User: The target is a UspA domain-containing protein from a Clostridiaceae bacterium.

Target sequence: MKTRKQERKKTVLVWVTNPDACQSIVSAGRKLADDNKVELVIVSIQGSIKGDWNNRASDLKKLSEAAKSADAELTVVYSDDMYEAAHDTIKRFKPMIMVTGLPGNLGAGSFLEQIMNMAPGVPIYSVDMKENMKRLDTISLRIS

Starting binder: QKVSVKVKIRVKDKNGNSLTIEFRMPNVPASEKEKMKAKLMYFILAQAELYLEEDDGDEDAKEYLKEIKKELRELLKEIQ

Predicted structure:
Amino acid sequence: MKTRKQERKKTVLVWVTNPDACQSIVSAGRKLADDNKVELVIVSIQGSIKGDWNNRASDLKKLSEAAKSADAELTVVYSDDMYEAAHDTIKRFKPMIMVTGLPGNLGAGSFLEQIMNMAPGVPIYSVDMKENMKRLDTISLRIS
Amino acid sequence: QKVSVKVKIRVKDKNGNSLTIEFRMPNVPASEKEKMKAKLMYFILAQAELYLEEDDGDEDAKEYLKEIKKELRELLKEIQ
């Protein structure tokens, strides 16, 4: 049995940008964490709350339900500086693998490129609605 | 003048997994700092309470959150 203070703090980190469509991504992350015998952490970086408290509470409930169903840690950060928050999150959790959903139109692609730059050498997988995973690389993102 | 407001909480469920909620709010008017901080804390504590309530979780943690939430509610009354 491992002691908490002496264990490596490597994780599988799942980025969730859309709480309404996160179950397949979280499920794929749980499998990767089990296969590598590390903890699963789910992270969602949200923009600052601007009077939309009920919508934000609803989103958090969806994230919490997904995290509980996957036996995973959940961190939610409300910030207008997404890249600073992502950088701090990567430093804190020291992921060995990162998992995300399919790139969205403009925002998700830009975010994915930034997190790849923040954690060079850490594999990133995208997961579709059927839990199919594909490894992303910087050449594929740049060619688009 | 504008100031930063940061609020963070972490609570554990019965399985040892945790929910961490963090606000990083730059550019809050200084005259509204205490009110914003109280609103953020109240939101966070309400969500943490719901997170623990859905499990047969740590009853001591639930009671602790209830006490903090009560004190925060009293603070909000004072700054209105």
């Amino acid at each position: 049995m491992k002691t908490r203070k002496q264990e490596r703090k490597k994780t599988v980190l799942v980025w969730v940008t859309n709480p309404d469509a996160c179950q397949s991504i979280v499920s794929a992350g749980r499998k990767l964490a089990d296969d590598n015998k590390v903890e699963l952490v789910i992270v969602s970086i949200q923009g600052s709350i601007k009077g939309d408290w009920n919508n934000r509470a609803s989103d958090l409930k969806k994230l919490s339900e997904a995290a509980k169903s996957a036996d995973a840690e959940l961190t939610v950060v409300y910030s207008d500086d997404m890249y600073e928050a992502a950088h701090d999150t990567i430093k804190r959790f020291k992921p060995m693998i990162m998992v995300t959903g399919l790139p969205g139109n403009l925002g998700a692609g830009s975010f994915l490129e930034q997190i790849m730059n923040m954690a060079p050498g850490v594999p990133i997988y995208s997961v579709d609605m059927k839990e199919n995973m594909k490894r992303l690389d910087t050449i594929s993102l740049r060619i688009s | 003048q504008k100031v930063s407001v940061k609020v963070k909480i972490r609570v554990k469920d019965k399985n040892g997994n945790s929910l961490t909620i963090e606000f990083r709010m730059p550019n809050v008017p200084a005259s509204e700092k205490e009110k914003m901080k109280a609103k953020l804390m109240y939101f966070i504590l309400a969500q943490a309470e719901l997170y623990l309530e859905e499990d047969d979780g740590d009853e001591d943690a639930k009671e602790y959150l209830k006490e903090i939430k009560k004190e925060l509610r009293e603070l909000l009354k004072e700054i209105q």

All structures and binding outcomes here are computed predictions rather than measurements.

What does S18N do in the binder's second strand?

Expert: The modelled interaction gets much weaker. S18 hydrogen-bonds to target E73 and pairs its backbone with target L74. Asparagine keeps the pairing but only rests against E73, and binder Y51 loses its hydrogen bond to target K68. These losses may contribute, though they don't establish the cause. The starting binder remains the current lead.

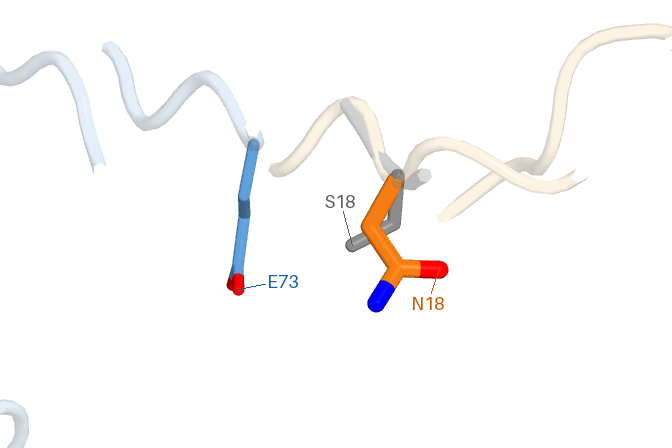
S18N beside target E73, with the old side chain gray, the new one orange and target residues blue. In every panel, a dashed line is a polar contact in that particular model; a bond that most other predictions lack is treated as absent in the text.

User: What about T20I+F23L in that strand, with E54T in a loop?

Expert: Predicted binding is about the same, so the lead stays. I20 retains the backbone pairing with target L74 and V76, and L23 touches target I49 and Y78 as phenylalanine does. T54 removes a negative charge near target E65. The binder settles differently, trading contacts for no net gain.

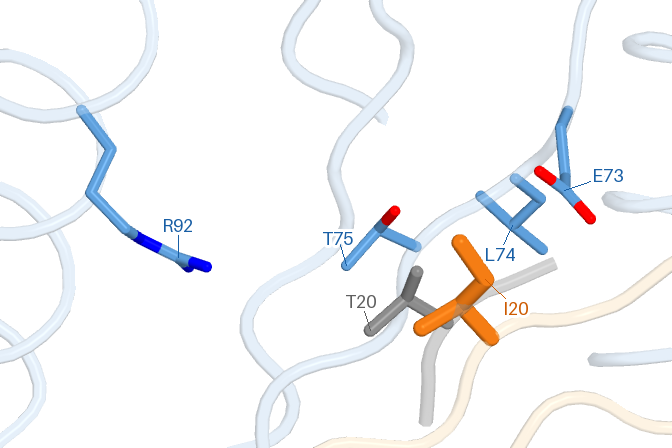
T20I with target E73, L74, T75 and R92.

User: And N17V+S18D+T20Q, all in the second strand?

Expert: This variant is predicted to bind far more weakly, with no reliable placement on the target. In the lead, these positions hydrogen-bond to target D71, E73, L74 and V76. Aspartate might repel E73, but its effect can't be separated from the others.

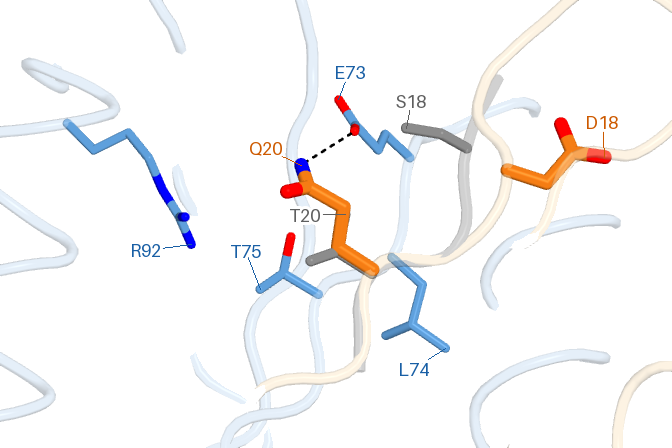
T20Q and S18D with target E73, L74, T75 and R92.

User: How does R10Q+I21F+Y51A fare, spanning the first two strands and first helix?

Expert: It is predicted to destabilize the complex greatly, leaving the binding arrangement uncertain. Q10 removes a positive charge near target R92, but F21 enlarges a side chain lying against target L60 and Y78, and A51 deletes the ring that meets target S64 and K68. No single replacement can be blamed.

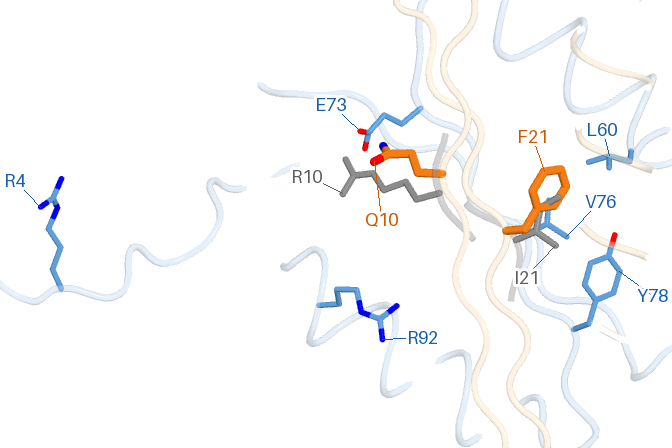
I21F and R10Q with target residues including L60, Y78 and R92.

User: What happens with N17Y+F23M in the second strand and L40V in the first helix?

Expert: The modelled interaction weakens sharply. Y17 touches target D71 without asparagine's hydrogen bond, and the shorter V40 no longer reaches target W53. M23 keeps target I49 and Y78 and adds W53, apparently without making up for the losses.

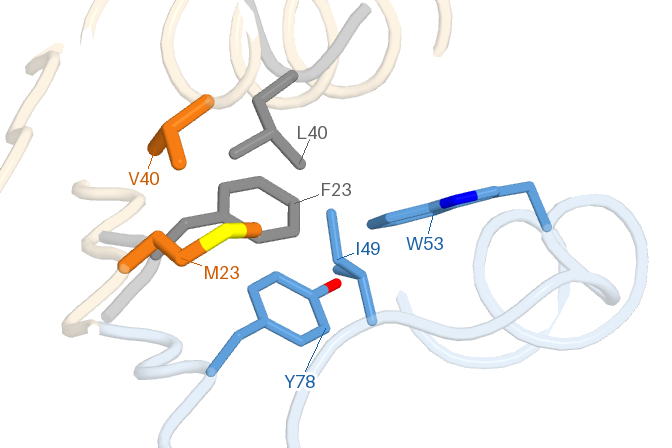
F23M and L40V with target I49, W53 and Y78.

User: What about L19F alone, in the second strand?

Expert: Predicted binding hardly changes. Leucine touches target L74, while the larger ring also reaches target L60 and S64. The binder repositions, however, and its I21 loses target L60, so the extra contact may simply be an exchange.

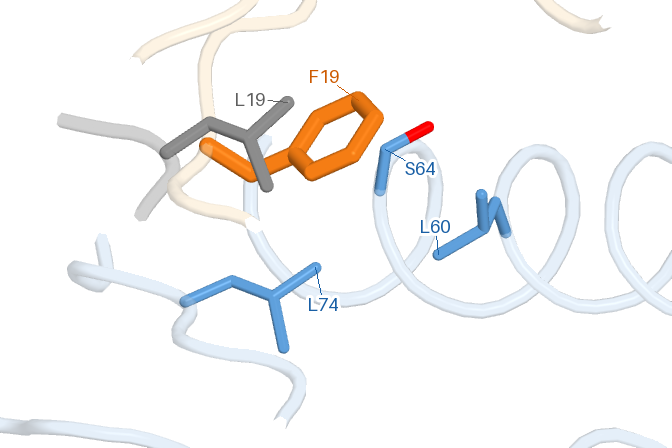
L19F with target L60, S64 and L74.

User: Take E22K+F23M in that strand, plus Y51Q in the first helix.

Expert: The binder is predicted to bind much more weakly. E22 pairs its backbone with target V76 and Y78, whereas K22 pairs with L74 and V76 and forms a salt bridge to target E73. The strand has slipped along its partner, perhaps drawn by that attraction. M23 trades target I49 for L60, and Q51 only grazes target K68.

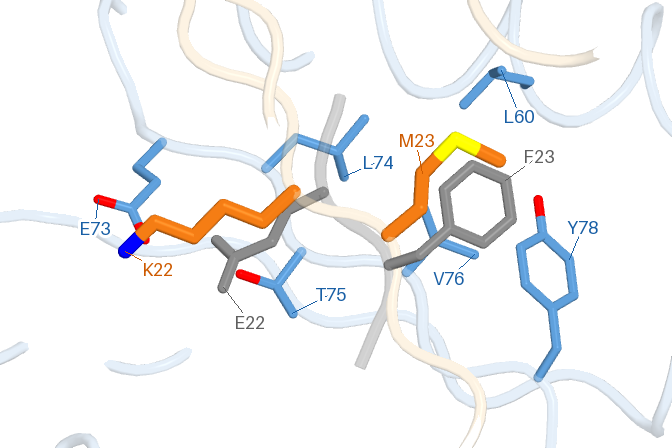
E22K and F23M with target E73, L74, V76 and Y78, the old binder overlaid on the new pose.

User: And E22D+F43P+D55E, in the second strand, first helix and a loop?

Expert: The modelled interaction gets weaker. D22 keeps the backbone pairing, and E55 keeps the salt bridge to target K68. F43 lies against target I49, W53, R56, A57 and Y78, but proline reaches only W53. Proline also disrupts helices, making it a plausible but unproven cause.

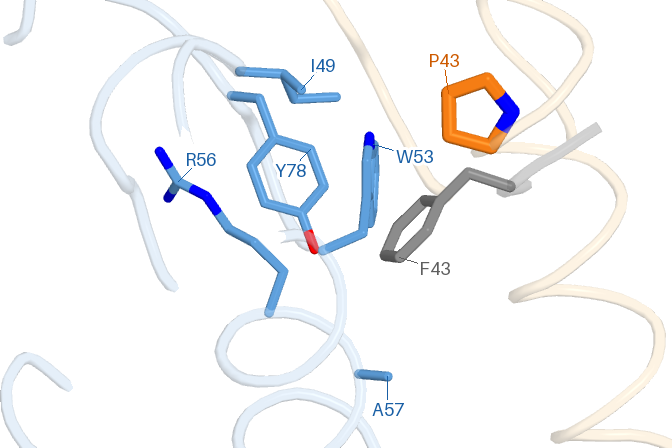
F43P with target I49, W53, R56, A57 and Y78.

User: What does I21F do by itself?

Expert: Predicted binding stays roughly level. Phenylalanine meets target L60 and Y78 as isoleucine does, with some repositioning of the binder. This hydrophobic patch seems to accept either shape, so I21F alone doesn't account for the result of R10Q+I21F+Y51A.

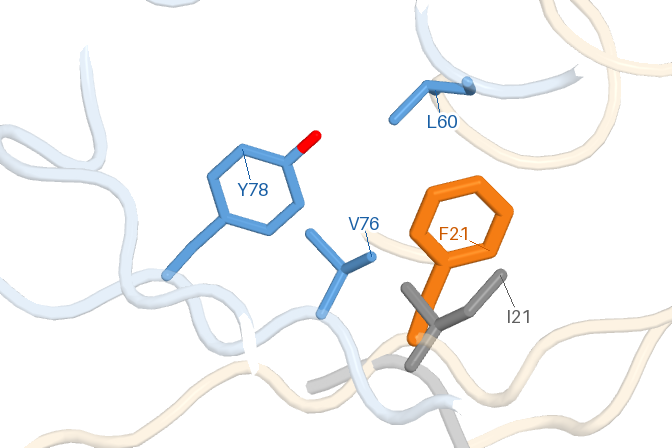
I21F with target L60, V76 and Y78.

User: How about S18D+M25I in the second strand, with D55N in a loop?

Expert: A large destabilization is predicted, and no dependable bound structure emerges. In the lead, S18 bonds to target E73, M25 touches target S48, and D55 attracts target K68. Putting an acid beside E73 while neutralizing the partner of K68 could hurt on both sides.

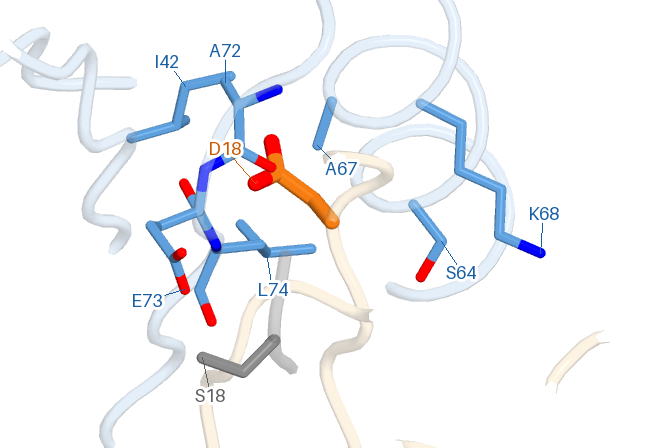
S18D with target residues including A72, E73 and L74, the variant overlaid on the earlier design's pose.

User: What about E22I, in the same strand?

Expert: The modelled interaction is essentially unchanged. Isoleucine preserves the backbone bonds to target V76 and Y78 and touches V77, suggesting that the backbone matters most here. Binder S18 loses a hydrogen bond to target E73 without evident cost, so that bond alone is unlikely to explain S18N.

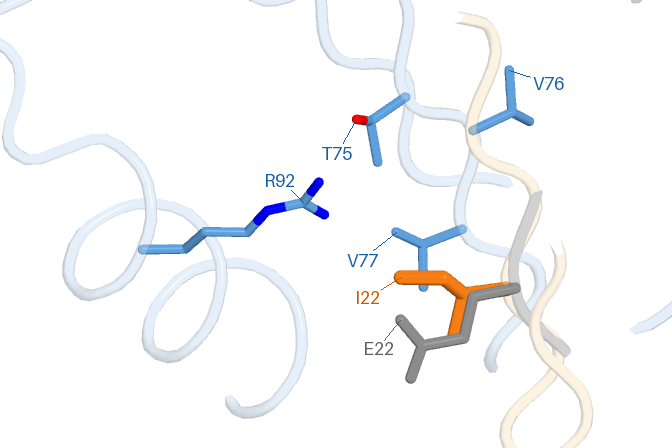
E22I with target T75, V76, V77 and R92.

User: And N17H+S31E+Q47L, in the second strand, a loop and the first helix?

Expert: This variant is predicted to bind more weakly. H17 gives up the hydrogen bond to target D71 for one to the backbone of A72. Position 31 makes no lasting contact either way. L47 adds target W53, R56 and Y78 to glutamine's A57 and L60, but the binder moves and its S18 unpairs from target L74. These contacts don't clearly explain the decline.

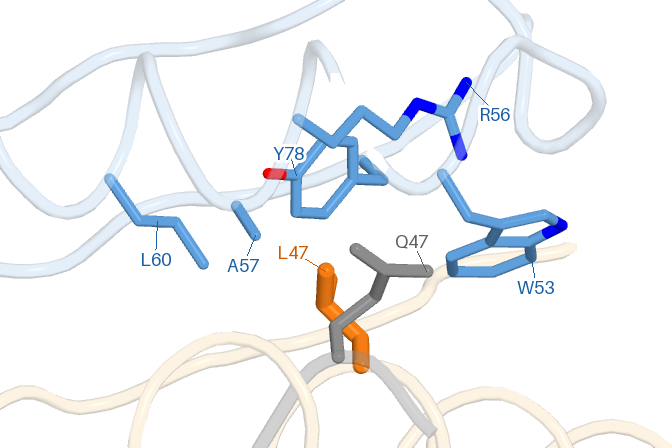
Q47L with target W53, R56, A57, L60 and Y78, the old binder overlaid on the new pose.

User: What does L19A do in the second strand?

Expert: It is predicted to stabilize the complex, and it becomes the current lead. Alanine still touches target L74. The binder resettles, with its D13 forming a salt bridge to target K61, N15 bonding to K68 and N17 meeting S64, while its S18 unpairs from target L74. Similar changes occur in neutral variants, so they aren't a full explanation. The smaller side chain may allow a better fit.

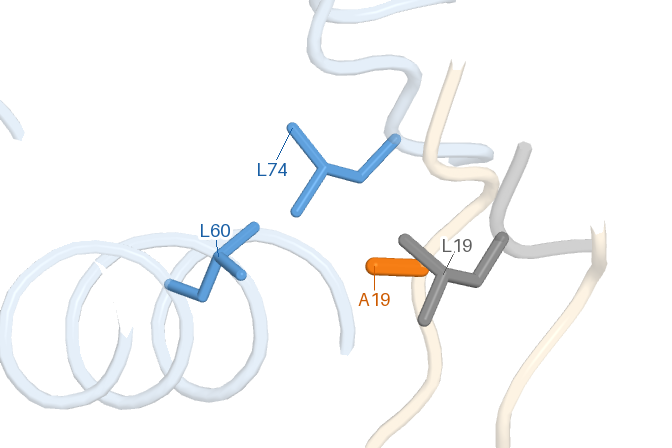
L19A with target L60 and L74.

User: On that lead, what about I21L in the same strand?

Expert: Predicted binding is little different, so the replacement isn't kept. Leucine holds target L60 but loses Y78, and binder T20 loses target T75. Position 21 again seems tolerant of different hydrophobic shapes.

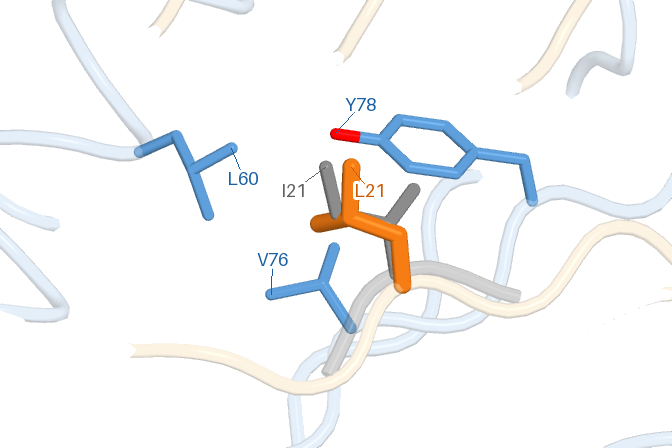
I21L with target L60, V76 and Y78.

User: And L50K, in the first helix?

Expert: The modelled interaction holds about steady, and the lead stays. Lysine touches target W53 as leucine does, probably through its hydrocarbon stem. Binder A46 gains contact with W53, while binder Y51 loses target S64.

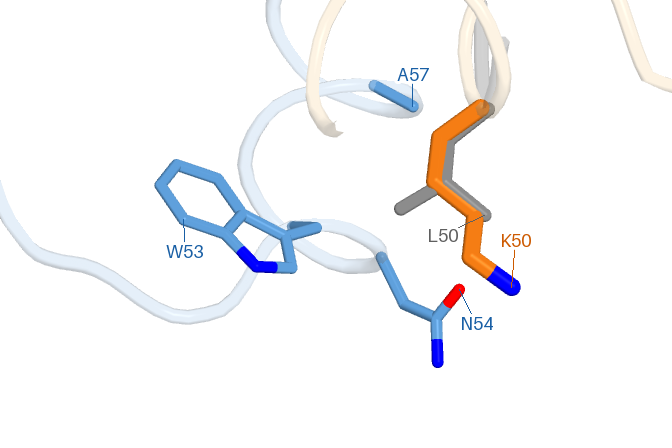
L50K with target W53, N54 and A57.

User: What about F23P+R24N in the second strand, plus Y51Q in the first helix?

Expert: Predicted binding falls steeply, and the binder can't be placed reliably. In the lead, F23 lies against target I49, W53 and Y78, R24 forms salt bridges to target E84 and D88, and Y51 hydrogen-bonds to target K61 and S64. Proline suits strands poorly and asparagine lacks arginine's charge, so several causes are plausible.

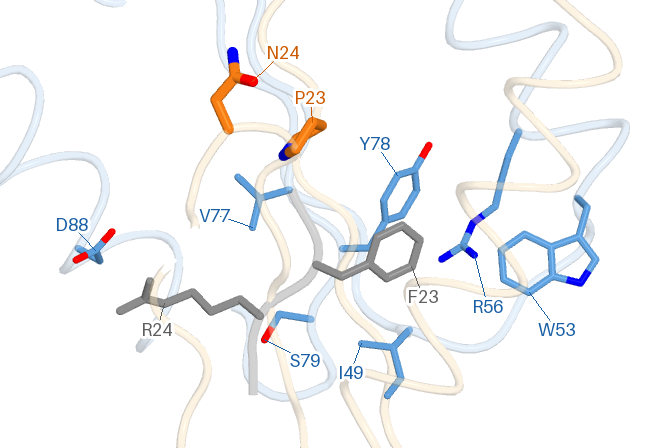
R24N and F23P with target residues including W53, Y78 and D88, the variant overlaid on the earlier design's pose.

User: How does M25E+F43Q+K69L fare, in the second strand, first helix and second helix?

Expert: It is predicted to bind more tightly and becomes the current lead. Yet none of the new residues keeps up a target contact: M25's contact with target I49 and F43's with I49 and W53 disappear, and position 69 has none to lose. The binder reorients, its S4 bonding to target E84 and its A48 meeting W53, while its D13 loses target K61. The benefit may be indirect, and no replacement can be credited alone.

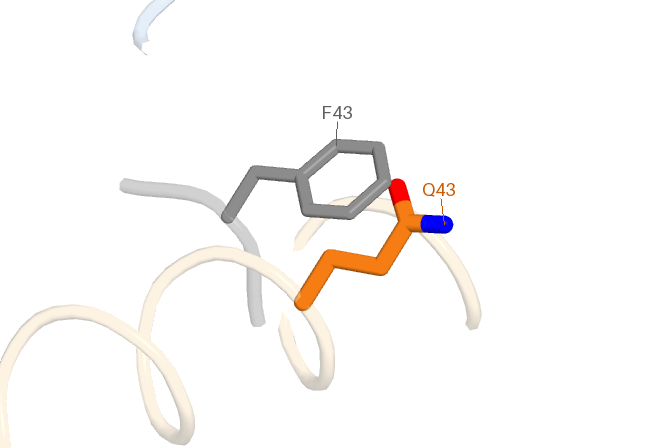
F43Q with the old binder overlaid on the new pose and no target residue near enough to be drawn.

User: Which design comes out best, and what does this target want?

Expert: The best carries L19A+M25E+F43Q+K69L. It is predicted to bind far more tightly than the starting binder, with a confidently modelled interface.

Final binder: QKVSVKVKIRVKDKNGNSATIEFREPNVPASEKEKMKAKLMYQILAQAELYLEEDDGDEDAKEYLKEILKELRELLKEIQ

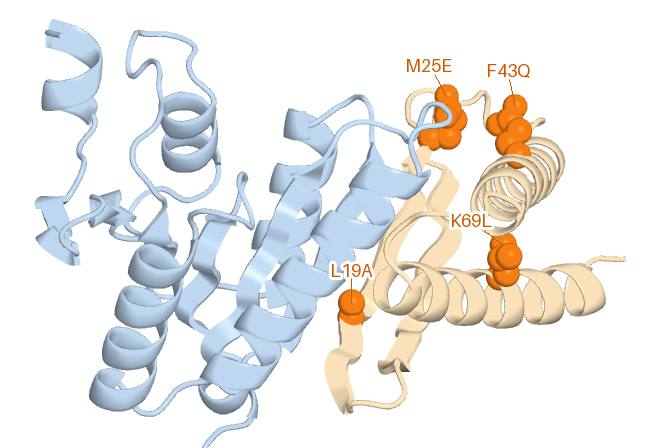
The whole final complex, with the target pale blue, the binder pale orange and side chains that differ from the start as orange spheres.

The predictions favor a strand that extends the target's sheet, with the backbones of binder positions 20, 22 and 24 bonded to target L74, V76 and Y78. Along it, they favor small alanine at 19 against target L74, hydrophobic side chains at 21 and 23 against target L60, W53 and Y78, and arginine at 24 facing target E84 and D88. Positions 20 and 22 tolerate isoleucine, though the retained E22 forms a salt bridge to target R92.

The binder's helices supply a largely nonpolar surface. Its A48, Y51, L65 and I68 surround target W53, and its Y64 lies against target L60 and K61 while hydrogen-bonding to S64. Of these binder positions, only 51 is varied, and never alone.

The predictions disfavor asparagine at binder position 18. More tentatively, because these come in combinations, they disfavor aspartate at 18, lysine at 22, proline at 23 or 43, and removing R24 or Y51. Bulkier side chains with extra contacts bring no predicted gain by themselves, so the pattern favors keeping the strand aligned and the target's hydrophobic face covered.